# Design review: a helical minibinder against a Roadblock/LAMTOR2 domain protein

The binder covers a surface formed by two helical stretches of the target and a neighboring loop. An exposed phenylalanine and tryptophan give it a hydrophobic center, acidic side chains line its edge, and a serine-rich patch extends to one side. The target is a Roadblock/LAMTOR2 domain-containing protein from unclassified Candidatus Bathyarchaeota.

Target sequence: MEECGVVKAGELREVLNSIRDEVPGIRALAVISYDGFVIESFMPSSVDEDLMAAMGSSVLSIAERMGLDLRLGNFELGIVAGSDGYLLLTRAGREAILMVLVNKEVKLGVALYSVKRAAVKVAKALEGVSVEELIASRWAEMA

Starting binder, 82 residues: SSEEEKKELKKKLRKEMIEQIRKYRKLIKEANAAFLASSSSSSSSSSGSLVEDPEKLVEIILEYVKEAKEVVKELVKEYKSQ

Predicted starting complex, target first:
């Protein structure tokens, strides 16, 4: 039972590694819970991953409110486009968001295609284990 | 029996960690629900209400996550002392 979270974390890490290999312009990526917990990440050491996850959760909250007011349905995808890059936030299953930071020179269509495929893989890797178990496993490894 | 005792202690620790994480996830869910529900309330809040300042929502979430981490760290420390 406890080892299921460690195995699923390994599977998730492998999925995130494969995404990085497919799109060389990815600068950072993370799987977060809707409420702002990091489930798994590959981020530069200069980035505070907990802060990024909290910000992603806040963006999701605001986007879902806008979606309710505008009758867009459930959140699926958000894009923050900057002068130097894109941040993509996409639903990955029922409880997670895949966040991907890409360089500006990556064509947005290429990034979107890869991220959507990755979100399906992330959702499958999360099946059969609770988000709390994955978070606990991650924090036990850090302690 | 010492190996069995260590296994049971780890299982208990894991269950307590998960319970604390669930507790804080519920607190964040409640804060988000209150934020989403307050669309037309006063815009004159001196505390910089969540409706007007996404950075305050981020701070609330981050504080709960950090608090959850500290509580879990104390659980690990307590179990190691047994």
């Amino acid at each position: 039972m406890e080892e299921c979270g460690v195995v699923k974390a390994g599977e998730l890490r492998e999925v995130l590694n494969s995404i990085r290999d497919e799109v060389p312009g990815i600068r950072a990526l993370a799987v977060i819970s809707y409420d702002g917990f990091v489930i798994e990440s590959f981020m530069p050491s200069s980035v505070d991953e907990d802060l990024m996850a909290a910000m992603g959760s806040s963006v999701l909250s605001i986007a879902e409110r806008m979606g309710l007011d505008l009758r867009l349905g459930n959140f699926e995808l958000g894009i923050v486009a900057g002068s130097d890059g894109y941040l993509l936030l996409t639903r990955a299953g029922r409880e997670a968001i895949l966040m991907v930071l890409v360089n500006k020179e990556v064509k947005l269509g290429v990034a979107l295609y890869s991220v959507k495929r990755a979100a399906v893989k992330v959702a499958k890797a999360l099946e059969g284990v609770s988000v709390e178990e994955l978070i606990a496993s991650r924090w036990a490894e850090m302690a | 029996s010492s190996e069995e005792e260590k296994k049971e202690l780890k299982k208990k620790l894991r269950k307590e960690m998960i319970e604390q994480i669930r507790k804080y996830r519920k607190l964040i869910k409640e804060a988000n629900a209150a934020f989403l529900a307050s669309s037309s309330s006063s815009s004159s809040s001196s505390s910089g209400s969540l409706v007007e300042d996404p950075e305050k929502l981020v701070e609330i979430i981050l504080e709960y996550v950090k608090e959850a981490k500290e509580v879990v760290k104390e659980l690990v420390k307590e179990y190691k002392s047994q």

All structures and outcomes here are computed, so every statement about binding is a prediction, not a measurement.

The binder lays two helices on this surface. The first brings Ile21, Arg25 and Ile28 to the target's loop and C-terminal helix. The second runs along target residues 50 to 62 and continues past target Trp139. Each trial makes its replacements in the working design, the best one so far, which is initially the starting binder. Residues belong to the binder unless identified as the target's.

## Trial 1: Lys11→Leu/Arg25→Glu

With Leu11 and Glu25, the modelled interaction gets much weaker, and no reliable pose emerges. Lys11 has no steady contact, whereas Arg25 forms salt bridges with target Asp35, Glu95 and Glu132 and lies against target Phe37. Putting a negative charge among those acids is the likely problem, although the replacements are not tested separately.

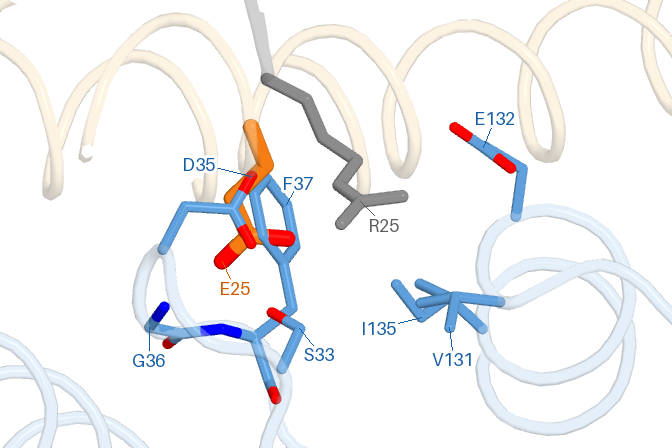
Arg25→Glu is overlaid on the earlier pose near target Asp35, Phe37 and Glu132, with the old side chain gray, the new one orange and target residues blue. Each close-up shows one of several predicted models, with close polar atoms joined by dashes; some don't hold up in repeat predictions, and the text doesn't count them.

## Trial 2: Ile61→Val/Lys69→Leu

Valine at 61 with leucine at 69 is computed to be strongly unfavorable, leaving the binder's placement uncertain. In the working design, Ile61 rests on target Ala54, while Lys69 pairs with target Asp50 and lies along target Trp139. Valine offers less packing surface and leucine cannot form a salt bridge, so either could contribute.

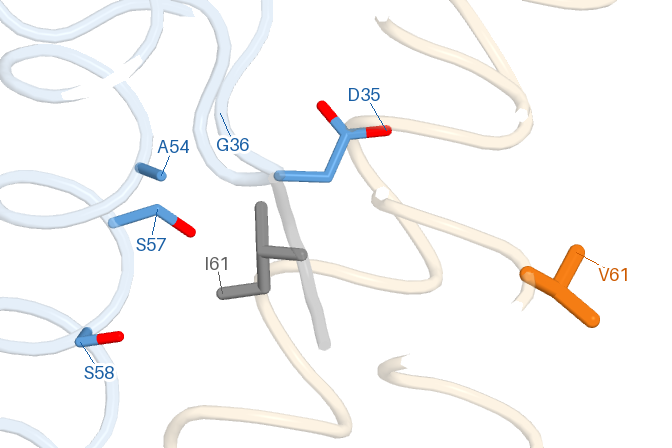
Ile61→Val is overlaid on the earlier pose beside target Ala54, Ser57 and Ser58.

## Trial 3: Ile21→Phe/Lys69→Arg

Enlarging these side chains to Phe21 and Arg69 greatly weakens the modelled interaction. Phe21 keeps the isoleucine's contacts with target Glu132, Ile135, Ala136 and Trp139 and adds target Phe37. Arg69 preserves the salt bridge to target Asp50. The contacts do not explain the loss, though the extra bulk may fit poorly.

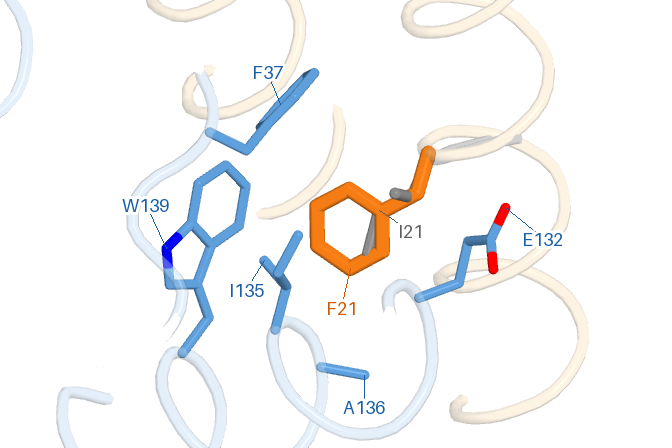
Ile21→Phe is shown among target Phe37, Ile135, Ala136 and Trp139.

## Trial 4: Leu36→Gln/Ser39→Asp/Val72→Ile

Gln36, Asp39 and Ile72 together leave the modelled interaction about the same. Position 36 trades packing against target Arg65 for a hydrogen bond to the backbone of target Ser61. Asp39 forms a salt bridge with that arginine, which serine only grazes, and Ile72 stays on target Trp139. The new polar contacts bring no net gain, and the replacements are not kept.

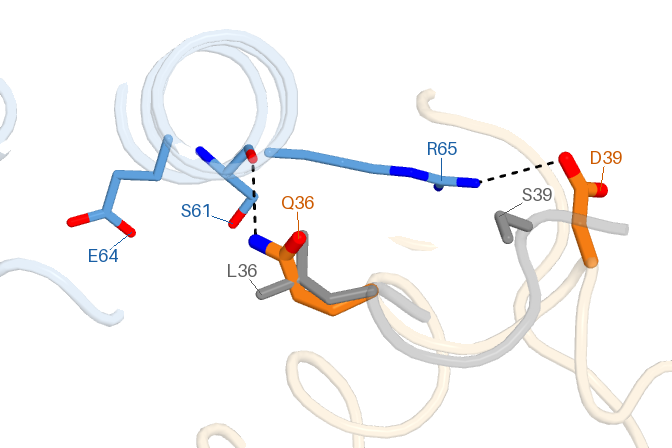
Leu36→Gln/Ser39→Asp appears beside target Ser61, Glu64 and Arg65.

## Trial 5: Leu36→Pro/Val51→Ile

The modelled interaction is far weaker with Pro36 and Ile51. Position 51, in the binder's loop, has no steady contact before or after. Position 36 loses target Arg65, the pose shifts, and Phe35 and Pro54 both leave target Ile62. Proline lacks the backbone hydrogen bond donor that a helix uses, so distortion of the first helix is a plausible cause.

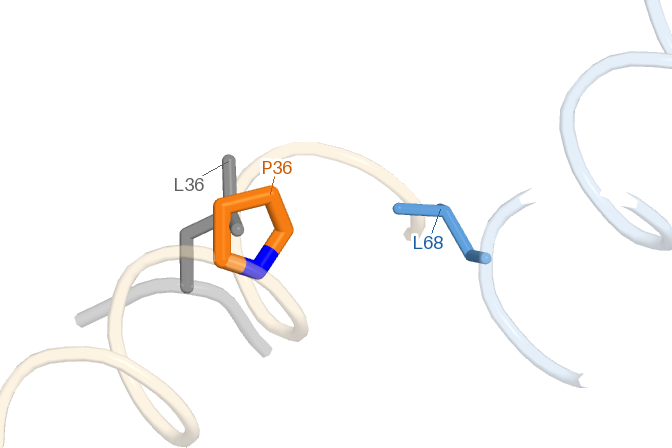
Leu36→Pro is shown near target Leu68, with the old binder overlaid on the new pose.

## Trial 6: Ile18→Leu/Lys69→Asn/Val76→Ala

The combination of Leu18, Asn69 and Ala76 is computed to be unfavorable. Leu18 still meets target Glu132 and Glu133. Asn69 gains a hydrogen bond to target Trp139 but gives up the salt bridge to target Asp50, and position 76 moves from target Ala143 to the same tryptophan. Meanwhile, Ile21 loses that ring, and Met17 loses target Ala136 and Ala140. Both the missing charge pair and the looser packing may matter.

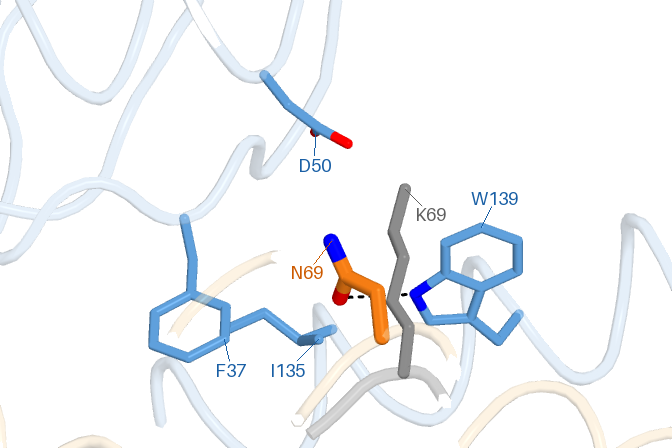
Lys69→Asn is shown with target Phe37, Asp50, Ile135 and Trp139.

## Trial 7: Lys11→Asn/Arg22→Glu

Predicted binding is essentially unchanged by Asn11 and Glu22, and neither is kept. Position 11 remains out of contact. Glu22 still lies against target Glu132, but a like charge now replaces the salt bridge. Arg14 switches from a hydrogen bond with target Ser137 to a salt bridge with target Glu133, which may compensate. Charge reversal appears easier to accommodate here than at position 25.

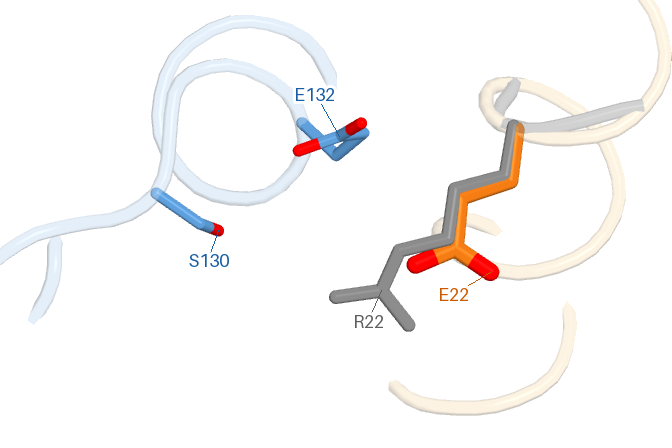
Arg22→Glu sits beside target Ser130 and Glu132.

## Trial 8: Arg14→Ile/Arg25→Met/Ile61→Tyr

Introducing Ile14, Met25 and Tyr61 makes the modelled interaction much weaker, with no dependable binding arrangement. Isoleucine cannot reproduce Arg14's hydrogen bond to target Ser137. Methionine keeps much of Arg25's length but offers the target's acids no positive charge, and tyrosine may crowd the site where Ile61 meets target Ala54. Their individual effects cannot be separated.

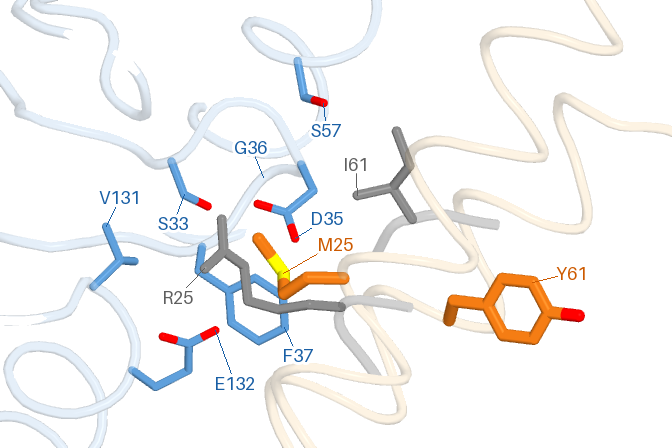
Arg25→Met/Ile61→Tyr is overlaid on the earlier pose near target Asp35, Phe37, Ser57 and Glu132.

## Trial 9: Lys11→Glu/Ile61→Thr/Ala68→Lys

Glu11, Thr61 and Lys68 are computed to be highly unfavorable as a set. Position 11 stays free, Thr61 still meets target Ala54, and Lys68 still meets target Trp139. Salt bridges appear elsewhere, including Lys66 with target Asp48, while Met17 loses target Ala140 and Arg25 loses target Val131. These mixed changes give no clear explanation, but polar groups at the formerly nonpolar positions 61 and 68 may be costly to bury.

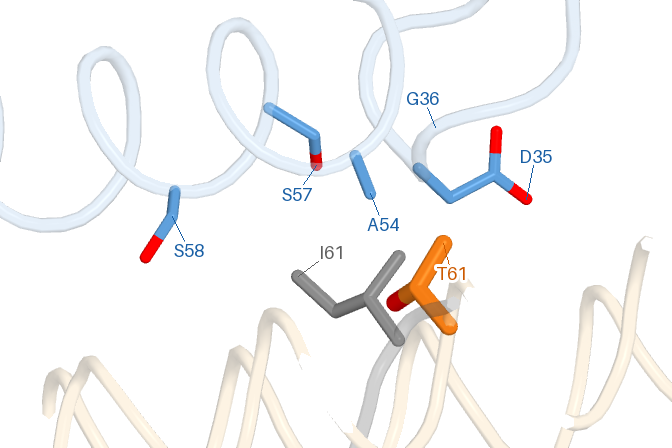
Ile61→Thr is shown near target Gly36, Ala54, Ser57 and Ser58.

## Trial 10: Arg14→Leu/Leu57→Phe

Leucine at 14 with phenylalanine at 57 is computed to be roughly neutral, so the working design stands. Leu14 gives up the arginine's contacts with target Glu2 and Ser137 and only brushes target Glu133 and Ala136. Phe57 rests on target Ser58, as leucine does. This suggests that Arg14's contacts are dispensable, unless the two replacements offset each other.

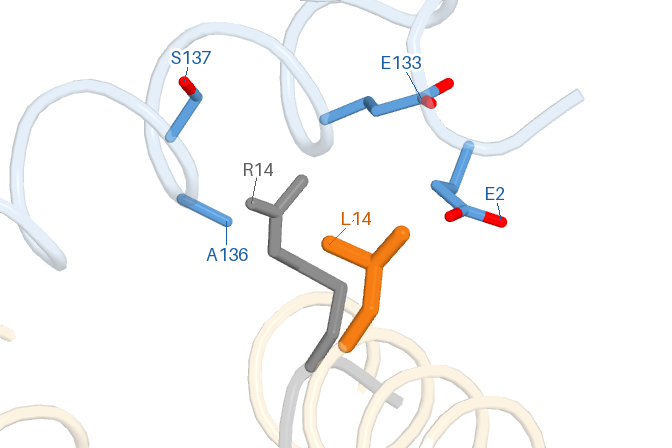
Arg14→Leu appears with target Glu2, Glu133, Ala136 and Ser137.

## Trial 11: Ile18→Val/Ile21→Lys/Arg25→Tyr

The modelled interaction weakens sharply with Val18, Lys21 and Tyr25, and the binder cannot be placed with confidence. Valine trims the side chain next to target Glu132 and Glu133. The other replacements seem more disruptive: lysine brings a charge to Ile21's largely nonpolar site by target Ile135 and Trp139, and tyrosine cannot supply Arg25's salt bridges.

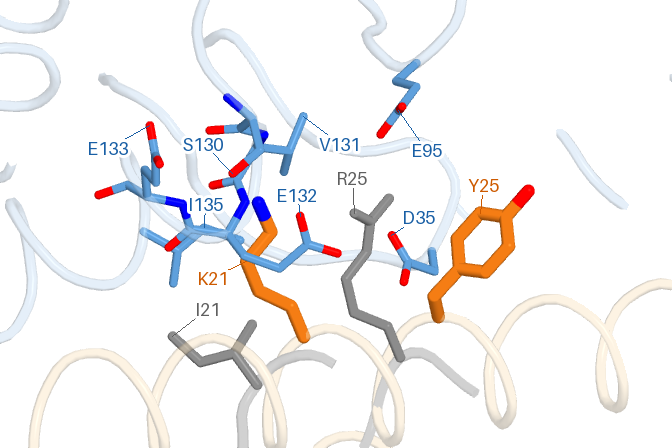
Ile21→Lys/Arg25→Tyr is overlaid on the earlier pose near target Asp35, Glu95, Glu132 and Ile135.

## Trial 12: Lys11→Arg/Ile21→Leu/Arg25→His

Arg11, Leu21 and His25 produce a far weaker modelled interaction. Arg11 makes no steady contact, and Leu21 keeps the isoleucine's partners while adding target Phe37. His25 lies against target Asp35 and Phe37 and hydrogen bonds to target Glu132, but the salt bridges are gone. Ile18 also loses that glutamate. Histidine is shorter than arginine and mostly neutral, so a need for reach and positive charge would fit every replacement tried at 25.

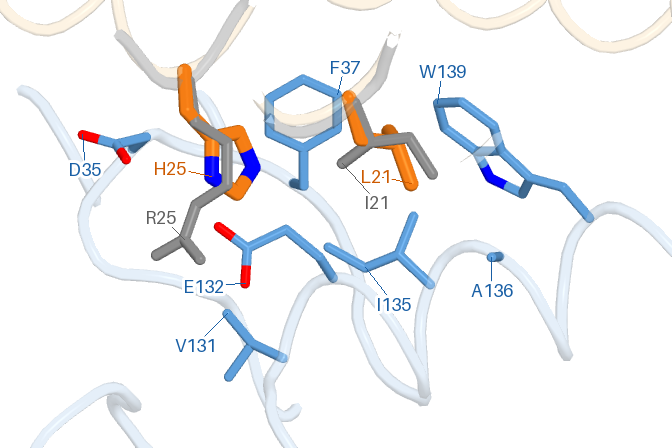
Ile21→Leu/Arg25→His is shown with target Asp35, Phe37, Glu132 and Trp139.

## Trial 13: Ile28→Asn/Val65→Leu

Asparagine at 28 with leucine at 65 is computed to be very unfavorable and yields no trustworthy pose. Ile28 and Val65 approach target Phe37 from different helices, and Ile28 also touches target Asp35. A polar amide on one side and a larger side chain on the other could each spoil the fit around the ring.

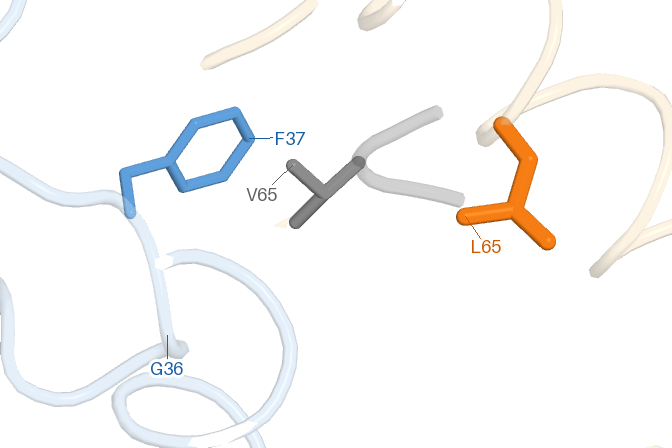
Val65→Leu is overlaid on the earlier pose beside target Gly36 and Phe37.

## Trial 14: Tyr24→Leu/Ser39→Asp

Pairing Leu24 with Asp39 makes the modelled interaction much weaker. Position 24 only skims target Phe37 before and after, Asp39 again pairs with target Arg65, and Arg25 loses target Val131. The second helix even gains contacts with target Asp48 and Asp50, so the contacts explain little. Because Asp39 is tolerated in trial 4, suspicion falls on the loss of Tyr24, which may support the binder's own fold.

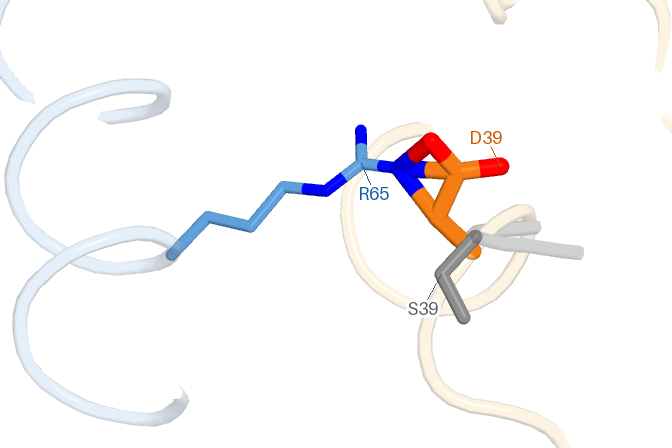
Ser39→Asp is shown next to target Arg65.

## Trial 15: Arg14→Met/Val76→Ile

With Met14 and Ile76, the modelled interaction gets stronger, and both enter the working design. Met14 exchanges the arginine's contacts with target Glu2 and Ser137 for packing against target Ala136. Position 76 moves from target Ala143 to target Trp139. Although Met17 loses target Ala136 and Ala140, Tyr79 now rests on the latter and Lys80 hydrogen bonds to its backbone.

Better coverage of the target's C-terminal helix probably explains the gain, which belongs to the pair. Merely reaching the tryptophan is no guarantee, since Ala76 does so in trial 6.

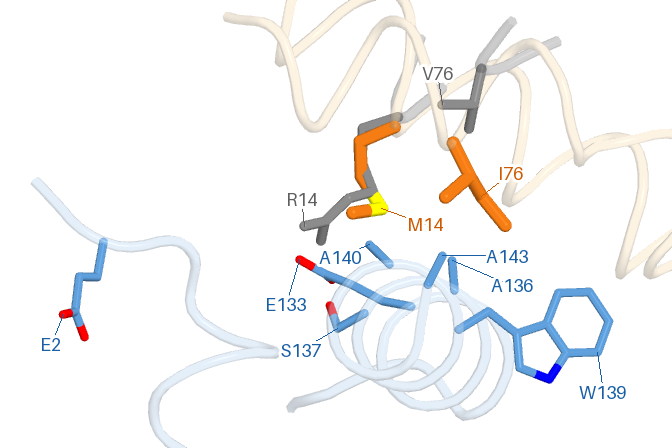
Arg14→Met/Val76→Ile appears with target Ala136, Ser137, Trp139, Ala140 and Ala143.

## Trial 16: Ile18→Val/Lys29→Arg/Leu57→Gln

Adding Val18, Arg29 and Gln57 is computed to be favorable, and all three are carried forward. Val18 retains the contacts with target Glu132 and Glu133. Arg29 forms a salt bridge with target Asp35, where lysine has no steady partner. Gln57 keeps leucine's packing against target Ser58 and adds hydrogen bonds to target Ser58 and Ser61. Matching an acid with arginine and hydroxyls with an amide plausibly helps, though no single replacement is isolated.

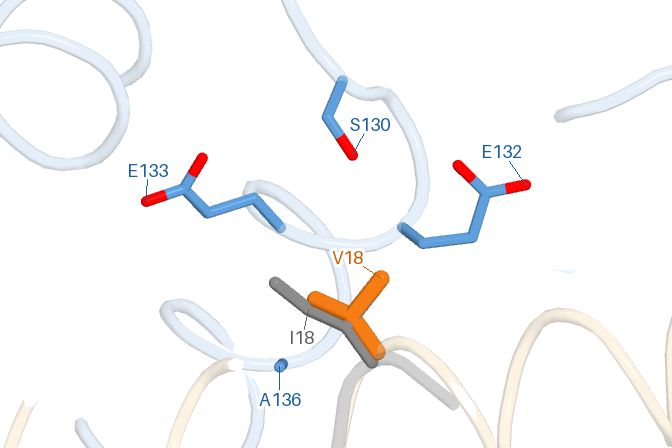
Ile18→Val is shown near target Ser130, Glu132, Glu133 and Ala136.

## Trial 17: Glu19→Ala/Asn32→Glu

The modelled interaction holds about level with Ala19 and Glu32, and neither is adopted. Position 19 has no steady contact in either form. Asn32 only grazes target Ser57 and Ser61 in the working design, whereas Glu32 hydrogen bonds to the first and lies against the second. Lys80 loses its packing against target Ala143, which may offset any benefit.

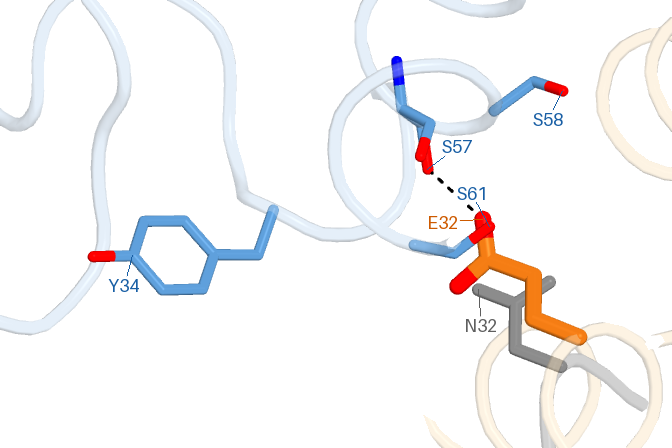
Asn32→Glu appears beside target Tyr34, Ser57, Ser58 and Ser61.

## The resulting design: Arg14→Met/Ile18→Val/Lys29→Arg/Leu57→Gln/Val76→Ile

The best design overall is the one from trial 16, which includes the replacements of trial 15. Its interface is modelled with confidence, and its predicted binding is stronger than the starting binder's.

Final sequence: SSEEEKKELKKKLMKEMVEQIRKYRKLIREANAAFLASSSSSSSSSSGSLVEDPEKQVEIILEYVKEAKEVVKELIKEYKSQ

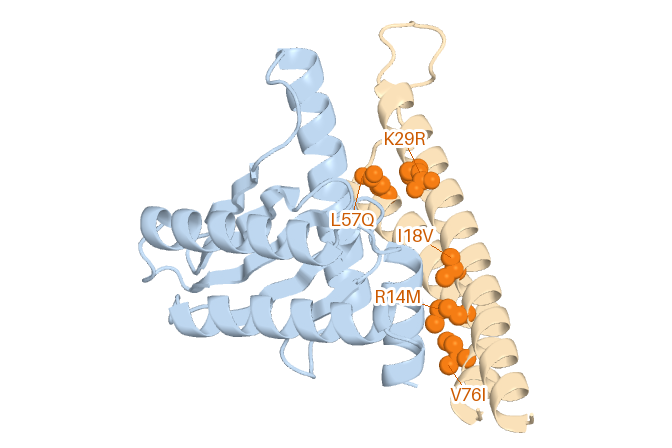
The whole final complex shows the target in pale blue, the binder in pale orange and the side chains that differ from the start as orange spheres.

## What this target wants from a binder

Because every trial combines replacements, preferences at single positions are inferences. The predictions most consistently favor a long, positive side chain at position 25, where arginine meets target Asp35, Glu95 and Glu132. Arg29 extends that pairing, and Lys69 suits the site between target Asp50 and Trp139.

Around target Phe37 and Trp139, the predictions favor aliphatic side chains of closely matched size: Ile21, Ile28, Val65, Ala68, valine or isoleucine at 72, and Ile76. Ile61 against target Ala54 and Met14 against target Ala136 continue this nonpolar surface, while Gln57 offers hydrogen bonds to the target's serines. Tyr24 appears worth retaining despite its slight contact. Positions 19, 22 and 32 look more tolerant.

The predictions disfavor designs that remove the positive charge at 25 or 69, put proline at 36, or bring polar or bulkier side chains to 21, 28, 61, 65 or 68. Added polar contacts at the edge are often neutral, and they are best explored with the central packing and salt bridges left intact.